The binder covers a mixed surface on its target, a polymerase beta nucleotidyltransferase domain-containing protein from the PVC group. Aspartates in and beside the strands form an acidic patch, phenylalanines and an isoleucine form a hydrophobic one, and lysines project from the surrounding helices and loops. The binder is a 121-residue nanobody, numbered sequentially rather than by an antibody scheme. All structures and binding changes here are computed by a model, not measured at the bench.

Target sequence: MVKFVTERENEILQGVIKILKKDLAPRRIILFGSRAKGKFQKGSDFDFAVDLKKPDFNIERKIKEKIEAISGLYGVDVVYLKSVDEGFRKIVQKTGKVIYER

Starting nanobody: QVQLVESGGGLVQAGGSLRLSCAASGFTGIVWRMEWYRQAPGKEREGVAAILYGGHGTRYADSVKGRFTISRDNAKNTVYLQMNSLKPEDTAVYYCNVKILYDDGDSYYYWGQGTQVTVSA

Predicted structure:
Amino acid sequence: MVKFVTERENEILQGVIKILKKDLAPRRIILFGSRAKGKFQKGSDFDFAVDLKKPDFNIERKIKEKIEAISGLYGVDVVYLKSVDEGFRKIVQKTGKVIYER
Amino acid sequence: QVQLVESGGGLVQAGGSLRLSCAASGFTGIVWRMEWYRQAPGKEREGVAAILYGGHGTRYADSVKGRFTISRDNAKNTVYLQMNSLKPEDTAVYYCNVKILYDDGDSYYYWGQGTQVTVSA
């Protein structure tokens, strides 16, 4: 379980997981970056990755809109690991924390 | 040492165009997010545009949609902001911001020093 600083941050984390599960049905959702490393401060971005290729433009845009509606001022990024180069993918897989797996 | 070199600012009349550039160097990680922010006198710094690695798309503030276009050259680790149909309210110092992911999974933000954009009536 990834720790969070505030109830608001927990709401963002759980809300994003719910959106990604519903709209993309990924096998795994990975949190990476500072929050996965425990080196984050209050207000730090959330960096999520899914083990999928990037969906078509309209689907991706709608997912981003749903996420922005719940994240407010917090930065939230979603990366599609099958659509990045091997170097980036390996770093995320090696150092990230799996926060959902089916 | 991470270095961000911003350029392309200046004075332009309303309706005109400018192209900002920001080149990132001096690191071994992967720049996976590049952004432009701006700060007008007496106002808080606000996000203008963002572009993500691997074709993960772009984001724009509502106030600039349709007028500004962000792009990047991954080989040069350089981000661009094409600003068209400029208005006096676009006057601000524009800052480049990059997020770098390192081999150990650490991720850091780095800020440029800013470039002035002034749009006269």
């Amino acid at each position: 379980m990834v720790k969070f600083v505030t109830e608001r941050e927990n709401e963002i984390l759980q809300g994003v997981i719910k959106i990604l599960k519903k709209d993309l049905a990924p096998r795994r959702i990975i949190l990476f970056g500072s929050r996965a490393k425990g080196k984050f401060q209050k207000g730090s971005d959330f960096d999520f990755a899914v083990d999928l290729k990037k969906p078509d433009f309209n689907i991706e845009r709608k997912i981003k809109e749903k996420i922005e509606a719940i994240s407010g001022l917090y930065g939230v990024d979603v990366v599609y690991l099958k659509s990045v180069d091997e170097g980036f993918r390996k770093i995320v897989q090696k150092t990230g924390k799996v926060i959902y797996e089916r | 040492q991470v270095q961000l070199v911003e350029s392309g600012g200046g004075l332009v009349q309303a309706g005109g165009s400018l192209r900002l550039s920001c080149a990132a160097s001096g690191f071994t990680g992967i720049v996976w997010r590049m952004e432009w922010y701006r700060q007008a006198p007496g106002k808080e710094r606000e996000g203008v545009a963002a572009i993500l690695y691997g074709g993960h798309g772009t984001r724009y503030a509502d106030s600039v949609k349709g007028r500004f276009t962000i792009s990047r050259d991954n080989a040069k680790n350089t981000v661009y902001l094409q600003m068209n149909s400029l208005k006096p309210e676009d006057t601000a110092v524009y800052y480049c911001n990059v997020k770098i992911l390192y081999d150990d999974g650490d991720s850091y933000y780095y800020w440029g020093q800013g470039t002035q954009v002034t749009v006269s009536a």

At the start, CDR1 lays Ile30 and Trp32 against the target's Phe88, while its Arg33 pairs with the target's Asp77. CDR2 meets the target around Tyr80 and Asp85, and CDR3 spans the hydrophobic patch, the acidic patch and two lysines. Each mutant is made from the running best and compared with it. Mutated residues always belong to the nanobody, and the partners named for them belong to the target.

Gly105 to Ala, in CDR3, gives a mutant that is less likely to bind, by the model. The glycine only grazes Gly33, Lys37, Ile91 and Thr95, and the alanine mutant cannot be placed on the target with confidence. Glycine may allow a backbone turn or close approach that even a methyl group hinders.

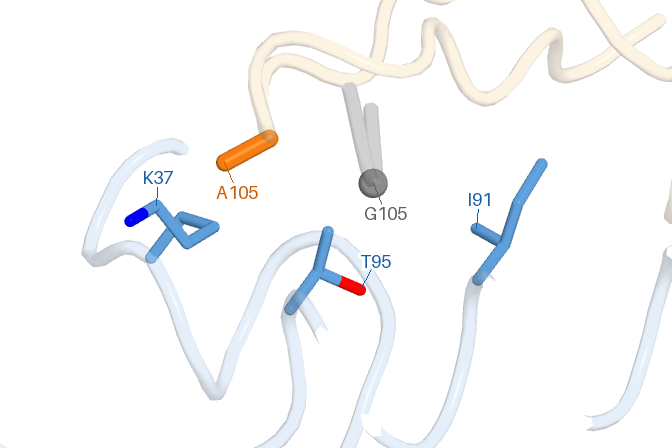
Gly105 to Ala near the target's Lys37, Ile91 and Thr95, with the old side chain gray, the new one orange and target residues blue. Only one of the repeated predictions is pictured each time, with dashes for its possible hydrogen bonds; a bond that most other predictions lack is treated as absent in the text.

Gly105 to Glu is expected to hurt. An acid could in principle pair with the nearby Lys37, but no reliable pose emerges. With both a small and a long side chain faring worse, the position seems to need glycine's flexibility or compactness, and Gly105 stays.

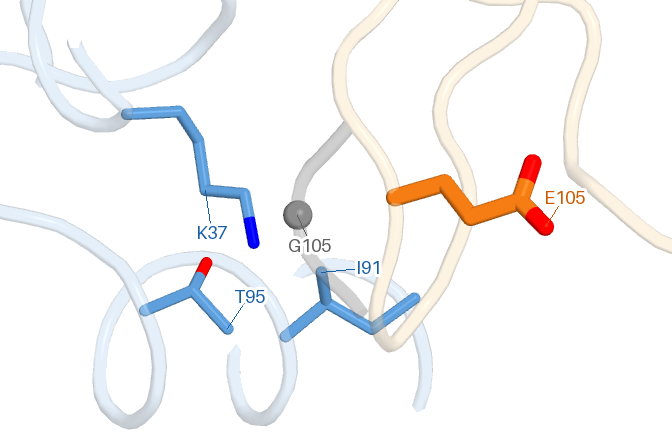
Gly105 to Glu, laid onto the earlier pose, near the target's Lys37, Ile91 and Thr95.

Gly55 to Ser, in CDR2, leaves the score about level. The glycine hydrogen-bonds to Lys54 through its backbone, as serine could too, but the mutant's placement is too uncertain to tell whether it does. The starting design remains the running best.

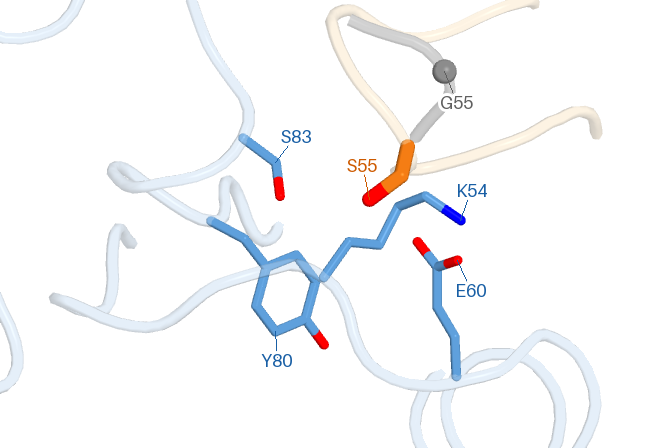
Gly55 to Ser, laid onto the earlier pose, near the target's Lys54, Glu60, Tyr80 and Ser83.

Tyr53 to Arg, also in CDR2, is superior by the score and becomes the running best. Tyrosine lies against Val84, Asp85 and Phe88 and hydrogen-bonds to Asp85. Arginine keeps the Phe88 contact and forms a salt bridge with Asp85, while Trp32 loses touch with Asp47. A flexible chain with a charged tip plausibly suits a spot where an aromatic ring adjoins an acid.

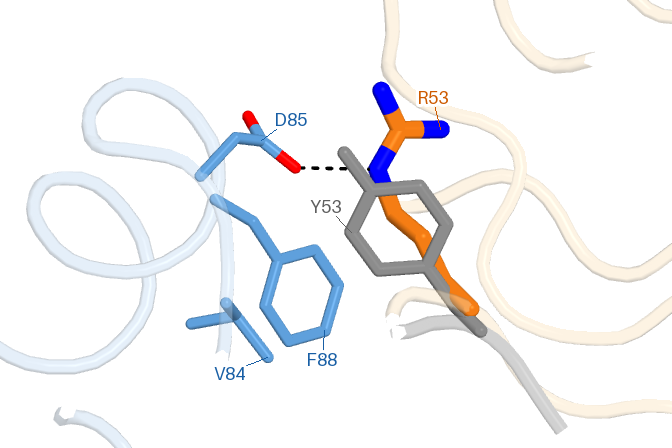
Tyr53 to Arg beside the target's Val84, Asp85 and Phe88.

With Arg53 to Leu, predicted binding is essentially unchanged. Leucine rests on Phe88 with no salt bridge, Trp32 regains Asp47, and Ser107 loses its hydrogen bond to the Ser34 backbone. The charge therefore looks dispensable, and a nonaromatic chain may be what matters. Arg53 is retained.

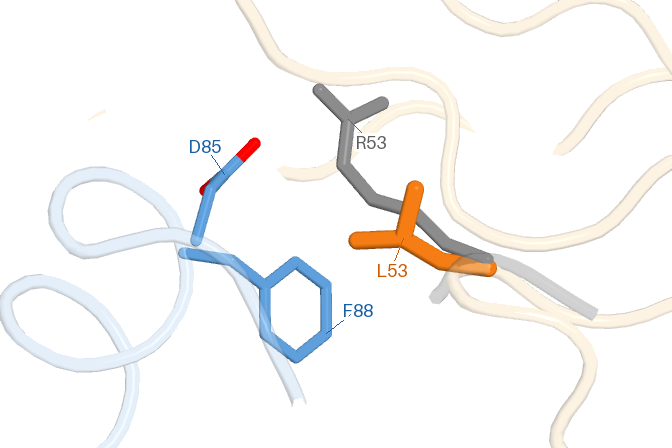
Arg53 to Leu beside the target's Asp85 and Phe88.

Leu101 to Ile, in CDR3, is inferior by the score and is set aside. Leucine sits in the hydrophobic patch of Phe32, Phe88 and Ile91. Isoleucine is the same size but branches nearer the backbone, and with no trustworthy pose for this mutant, the contacts cannot explain the decline.

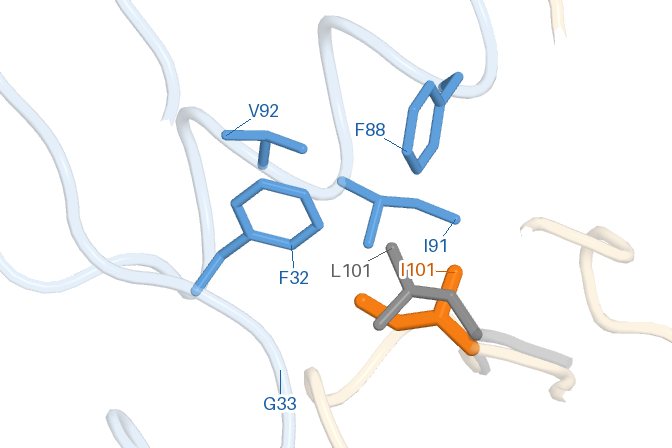
Leu101 to Ile among the target's Phe32, Phe88, Ile91 and Val92.

Leu101 to Trp makes binding far less likely, by the model. The packing against Phe32, Phe88 and Ile91 gives way to an uncertain placement. Tryptophan is amply hydrophobic, so its double ring is probably too bulky for the space. Leucine stays.

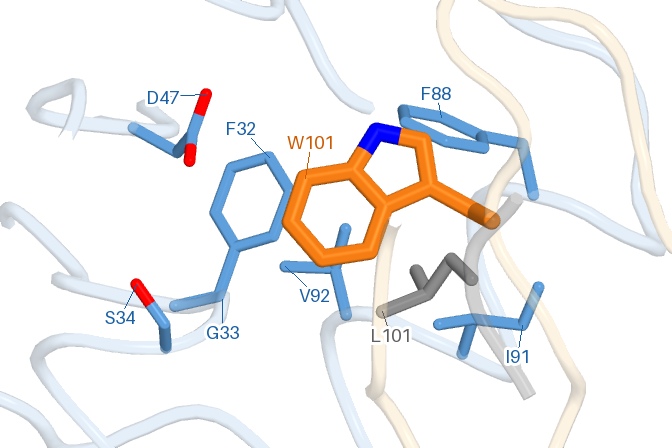
Leu101 to Trp among the target's Phe32, Asp47, Phe88 and Ile91.

Ser107 to Tyr, further along CDR3, is expected neither to help nor to hurt. Serine's hydrogen bond to the Ser34 backbone is traded for ring packing on Phe32 and Asp47. Lys99 gains a salt bridge with Asp77 and Gly105 a backbone hydrogen bond with Gly33, but Ile30, Leu52 and Arg53 lose packing on Ile91, Asp77 and Phe88, respectively. The exchanges appear to cancel, and serine is kept.

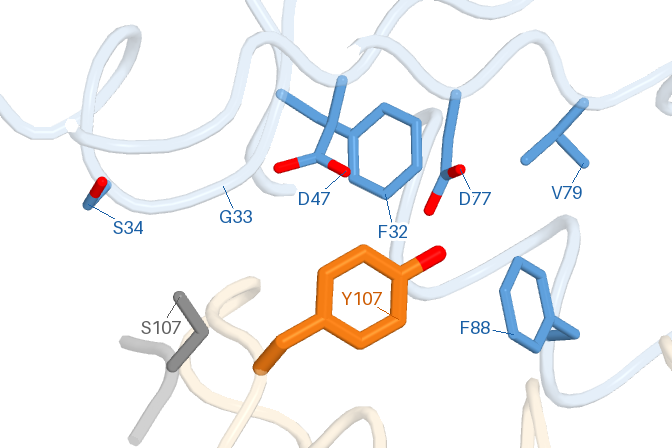
Ser107 to Tyr near the target's Phe32, Ser34, Asp47 and Phe88.

Ser107 to His is far inferior by the score. The model finds no dependable pose to replace the one with the Ser34 hydrogen bond. Size alone cannot be the reason, since tyrosine is tolerated. Histidine may reproduce neither serine's bond nor tyrosine's packing.

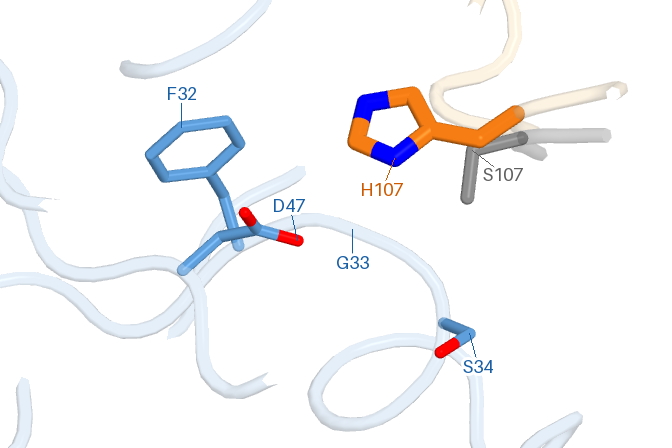
Ser107 to His near the target's Phe32, Gly33, Ser34 and Asp47.

Ser107 to Gly is expected to hurt badly, and its placement is also uncertain. Glycine removes the hydroxyl, offers no packing in return and may loosen the loop. The position seems to need some anchor on the target, so Ser107 remains.

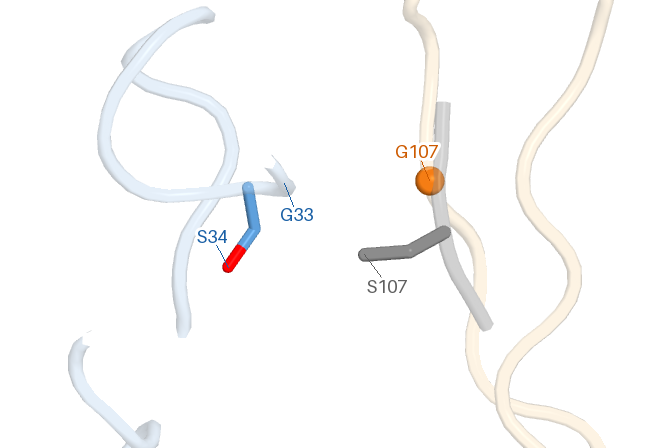
Ser107 to Gly beside the target's Gly33 and Ser34.

The mutation Asp103 to Glu, in CDR3, makes binding more likely, by the model, and is carried forward. Aspartate brushes Ile91, Lys94 and Thr95, and glutamate brushes only Ile91 and Thr95. Elsewhere, Tyr109 gains packing on Asp45 and Arg53 loses it on Phe88. These small shifts do not clearly explain the gain.

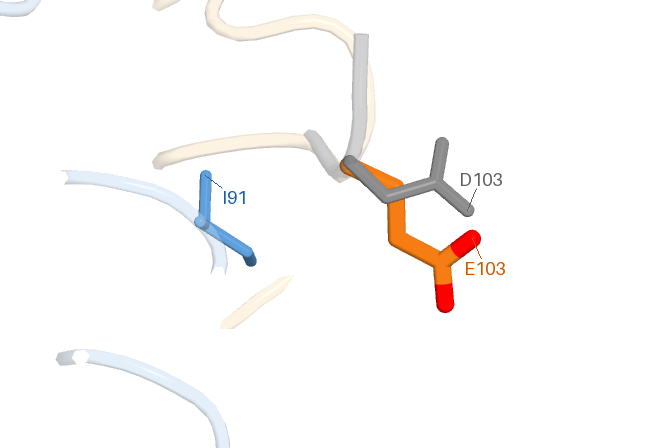
Asp103 to Glu beside the target's Ile91.

Asp106 to Tyr and Tyr109 to Lys, made together in CDR3, are expected to help, and both enter the running best. Position 106 gives up salt bridges with Lys37 and Lys39 and packs against both lysines instead, whose hydrocarbon stems can support a ring. Position 109 exchanges a hydrogen bond and packing with Asp45 for a salt bridge, and Ser107 gains hydrogen bonds to Ser34. Either mutation could account for the gain, or both.

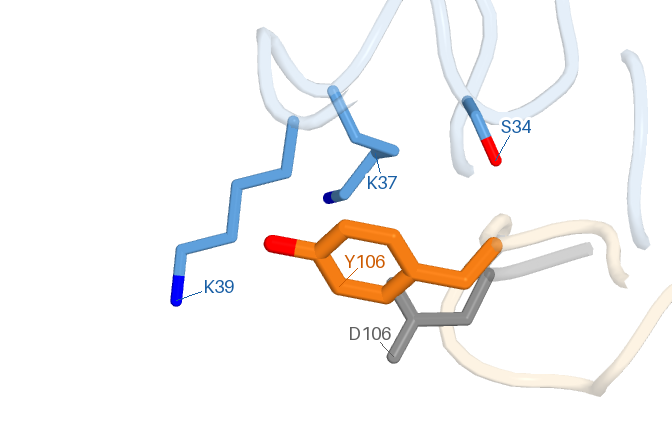
Asp106 to Tyr beside the target's Ser34, Lys37 and Lys39.

A mutant combining Asp104 to Leu with Tyr106 to Phe is inferior by the score and is dropped. Leucine keeps the backbone hydrogen bond to Lys37, and phenylalanine still lies on Lys37 and Lys39, so the contacts offer no explanation. Removing an acid and a hydroxyl near these lysines may be unfavorable, but the two effects cannot be separated.

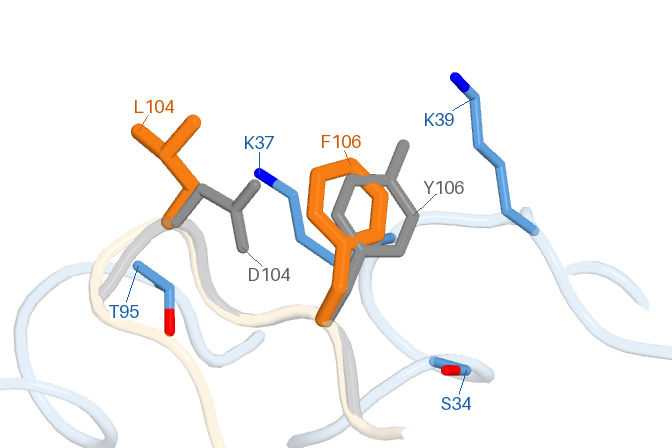
Asp104 to Leu and Tyr106 to Phe near the target's Ser34, Lys37, Lys39 and Thr95.

Leu101 to Ile, tried on the present running best, is superior by the score and is adopted. Isoleucine meets the same Phe32, Phe88 and Ile91 as leucine. Trp32 gains packing on Phe32 and Asp47 but loses a hydrogen bond to Asp77, Arg33 settles against Asp77, and His56 leaves Val79 and Ser83. The reversal from the earlier result suggests that the intervening CDR3 mutations change which shape fits best here.

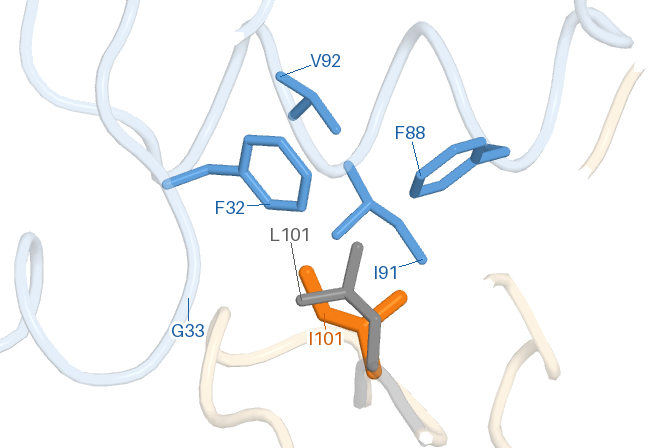
Leu101 to Ile among the target's Phe32, Phe88, Ile91 and Val92.

Ala50 to Thr, in CDR2, yields a new running best that is more likely to bind, by the model. Neither residue makes a steady contact with the target. Arg33 gains a salt bridge with Asp45, while both it and Leu52 stop packing on Asp77. The effect is presumably indirect, perhaps through the positioning of neighboring side chains.

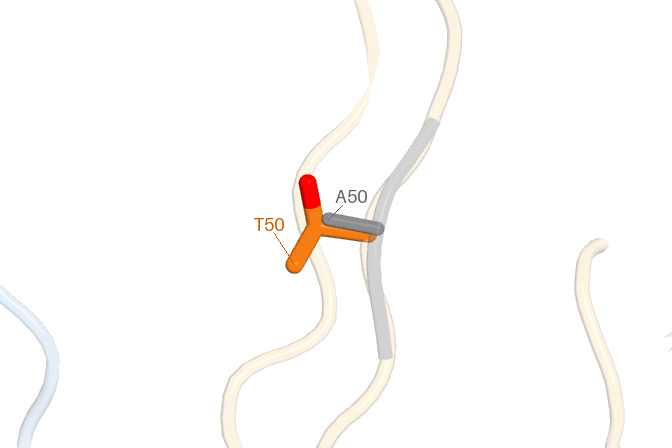
Ala50 to Thr, with no target residue close enough to be drawn.

Lys99 to Arg, in CDR3, is expected to hurt despite preserving the charge. Lysine now bridges Asp45, Asp47 and Asp77, whereas arginine pairs with only the first two. Leu52 regains Asp77, but Lys109 loses its salt bridge with Asp45 and Ser107 its backbone hydrogen bond to Ser34. Lysine's compact tip probably fits among the acids better than arginine's broad one, and it is kept.

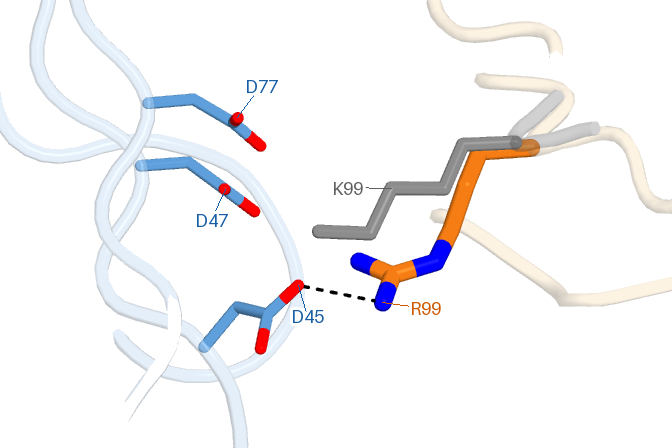
Lys99 to Arg among the target's Asp45, Asp47 and Asp77.

Changing Arg53 to His leaves the nanobody less likely to bind, by the model, so arginine stays. Histidine resembles the original tyrosine, touching Val84, Asp85 and Phe88 with a hydrogen bond in place of the salt bridge. His56 and Thr58 also lose hydrogen bonds to Tyr80 and Lys64, respectively. A rigid ring here may seat CDR2 less well than either arginine or leucine.

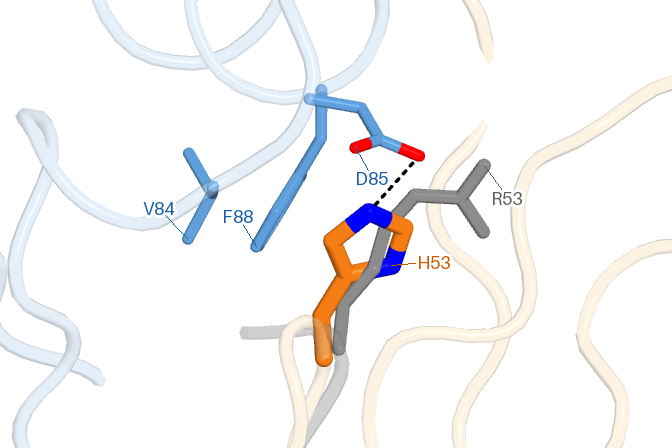
Arg53 to His beside the target's Val84, Asp85 and Phe88.

Lys99 to Asn is inferior by the score and is not kept. Short and neutral, asparagine loses all of lysine's salt bridges and holds no steady contact. Arg33 picks up Asp47, and both it and Leu52 pack on Asp77, but Arg59 loses its salt bridge with Glu68. The acidic patch appears to need both the reach and the charge of lysine.

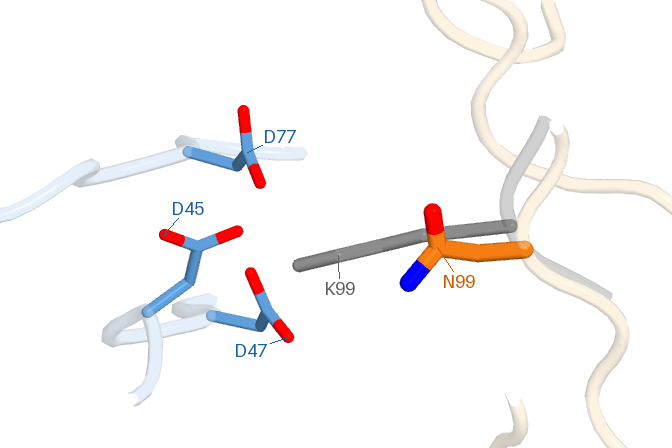
Lys99 to Asn among the target's Asp45, Asp47 and Asp77.

The best design overall carries Ala50 to Thr, Tyr53 to Arg, Leu101 to Ile, Asp103 to Glu, Asp106 to Tyr and Tyr109 to Lys. It is far superior to the start by the score, and its interface is predicted with confidence.

Final nanobody: QVQLVESGGGLVQAGGSLRLSCAASGFTGIVWRMEWYRQAPGKEREGVATILRGGHGTRYADSVKGRFTISRDNAKNTVYLQMNSLKPEDTAVYYCNVKIIYEDGYSYKYWGQGTQVTVSA

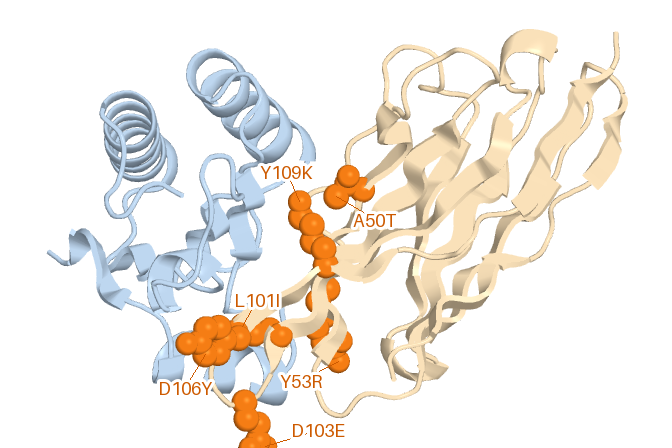
The whole final complex, with the target pale blue, the nanobody pale orange and the side chains that differ from the start as orange spheres.

The predictions favor a binder that brings positive charge to the target's Asp45, Asp47 and Asp77, with lysine at 99 supported by Arg33 and Lys109. They favor covering the target's Phe32, Phe88 and Ile91 with Ile30, Trp32 and a medium aliphatic side chain at 101, where the choice of isoleucine or leucine depends on the surrounding sequence. Beside the target's Asp85 and Phe88, position 53 does best with arginine or leucine.

Near the target's Ser34, Lys37 and Lys39, the preferred CDR3 has Asp104, Gly105, Tyr106 and Ser107, with tyrosine a tolerated alternative at 107. The evidence for Tyr106, Lys109 and Asp104 comes only from paired mutations. Thr50 and Glu103 are favored despite little or no direct contact. The predictions argue against tyrosine or histidine at 53, arginine or asparagine at 99, tryptophan at 101, alanine or glutamate at 105, histidine or glycine at 107, and removing the polar groups at 104 and 106 together.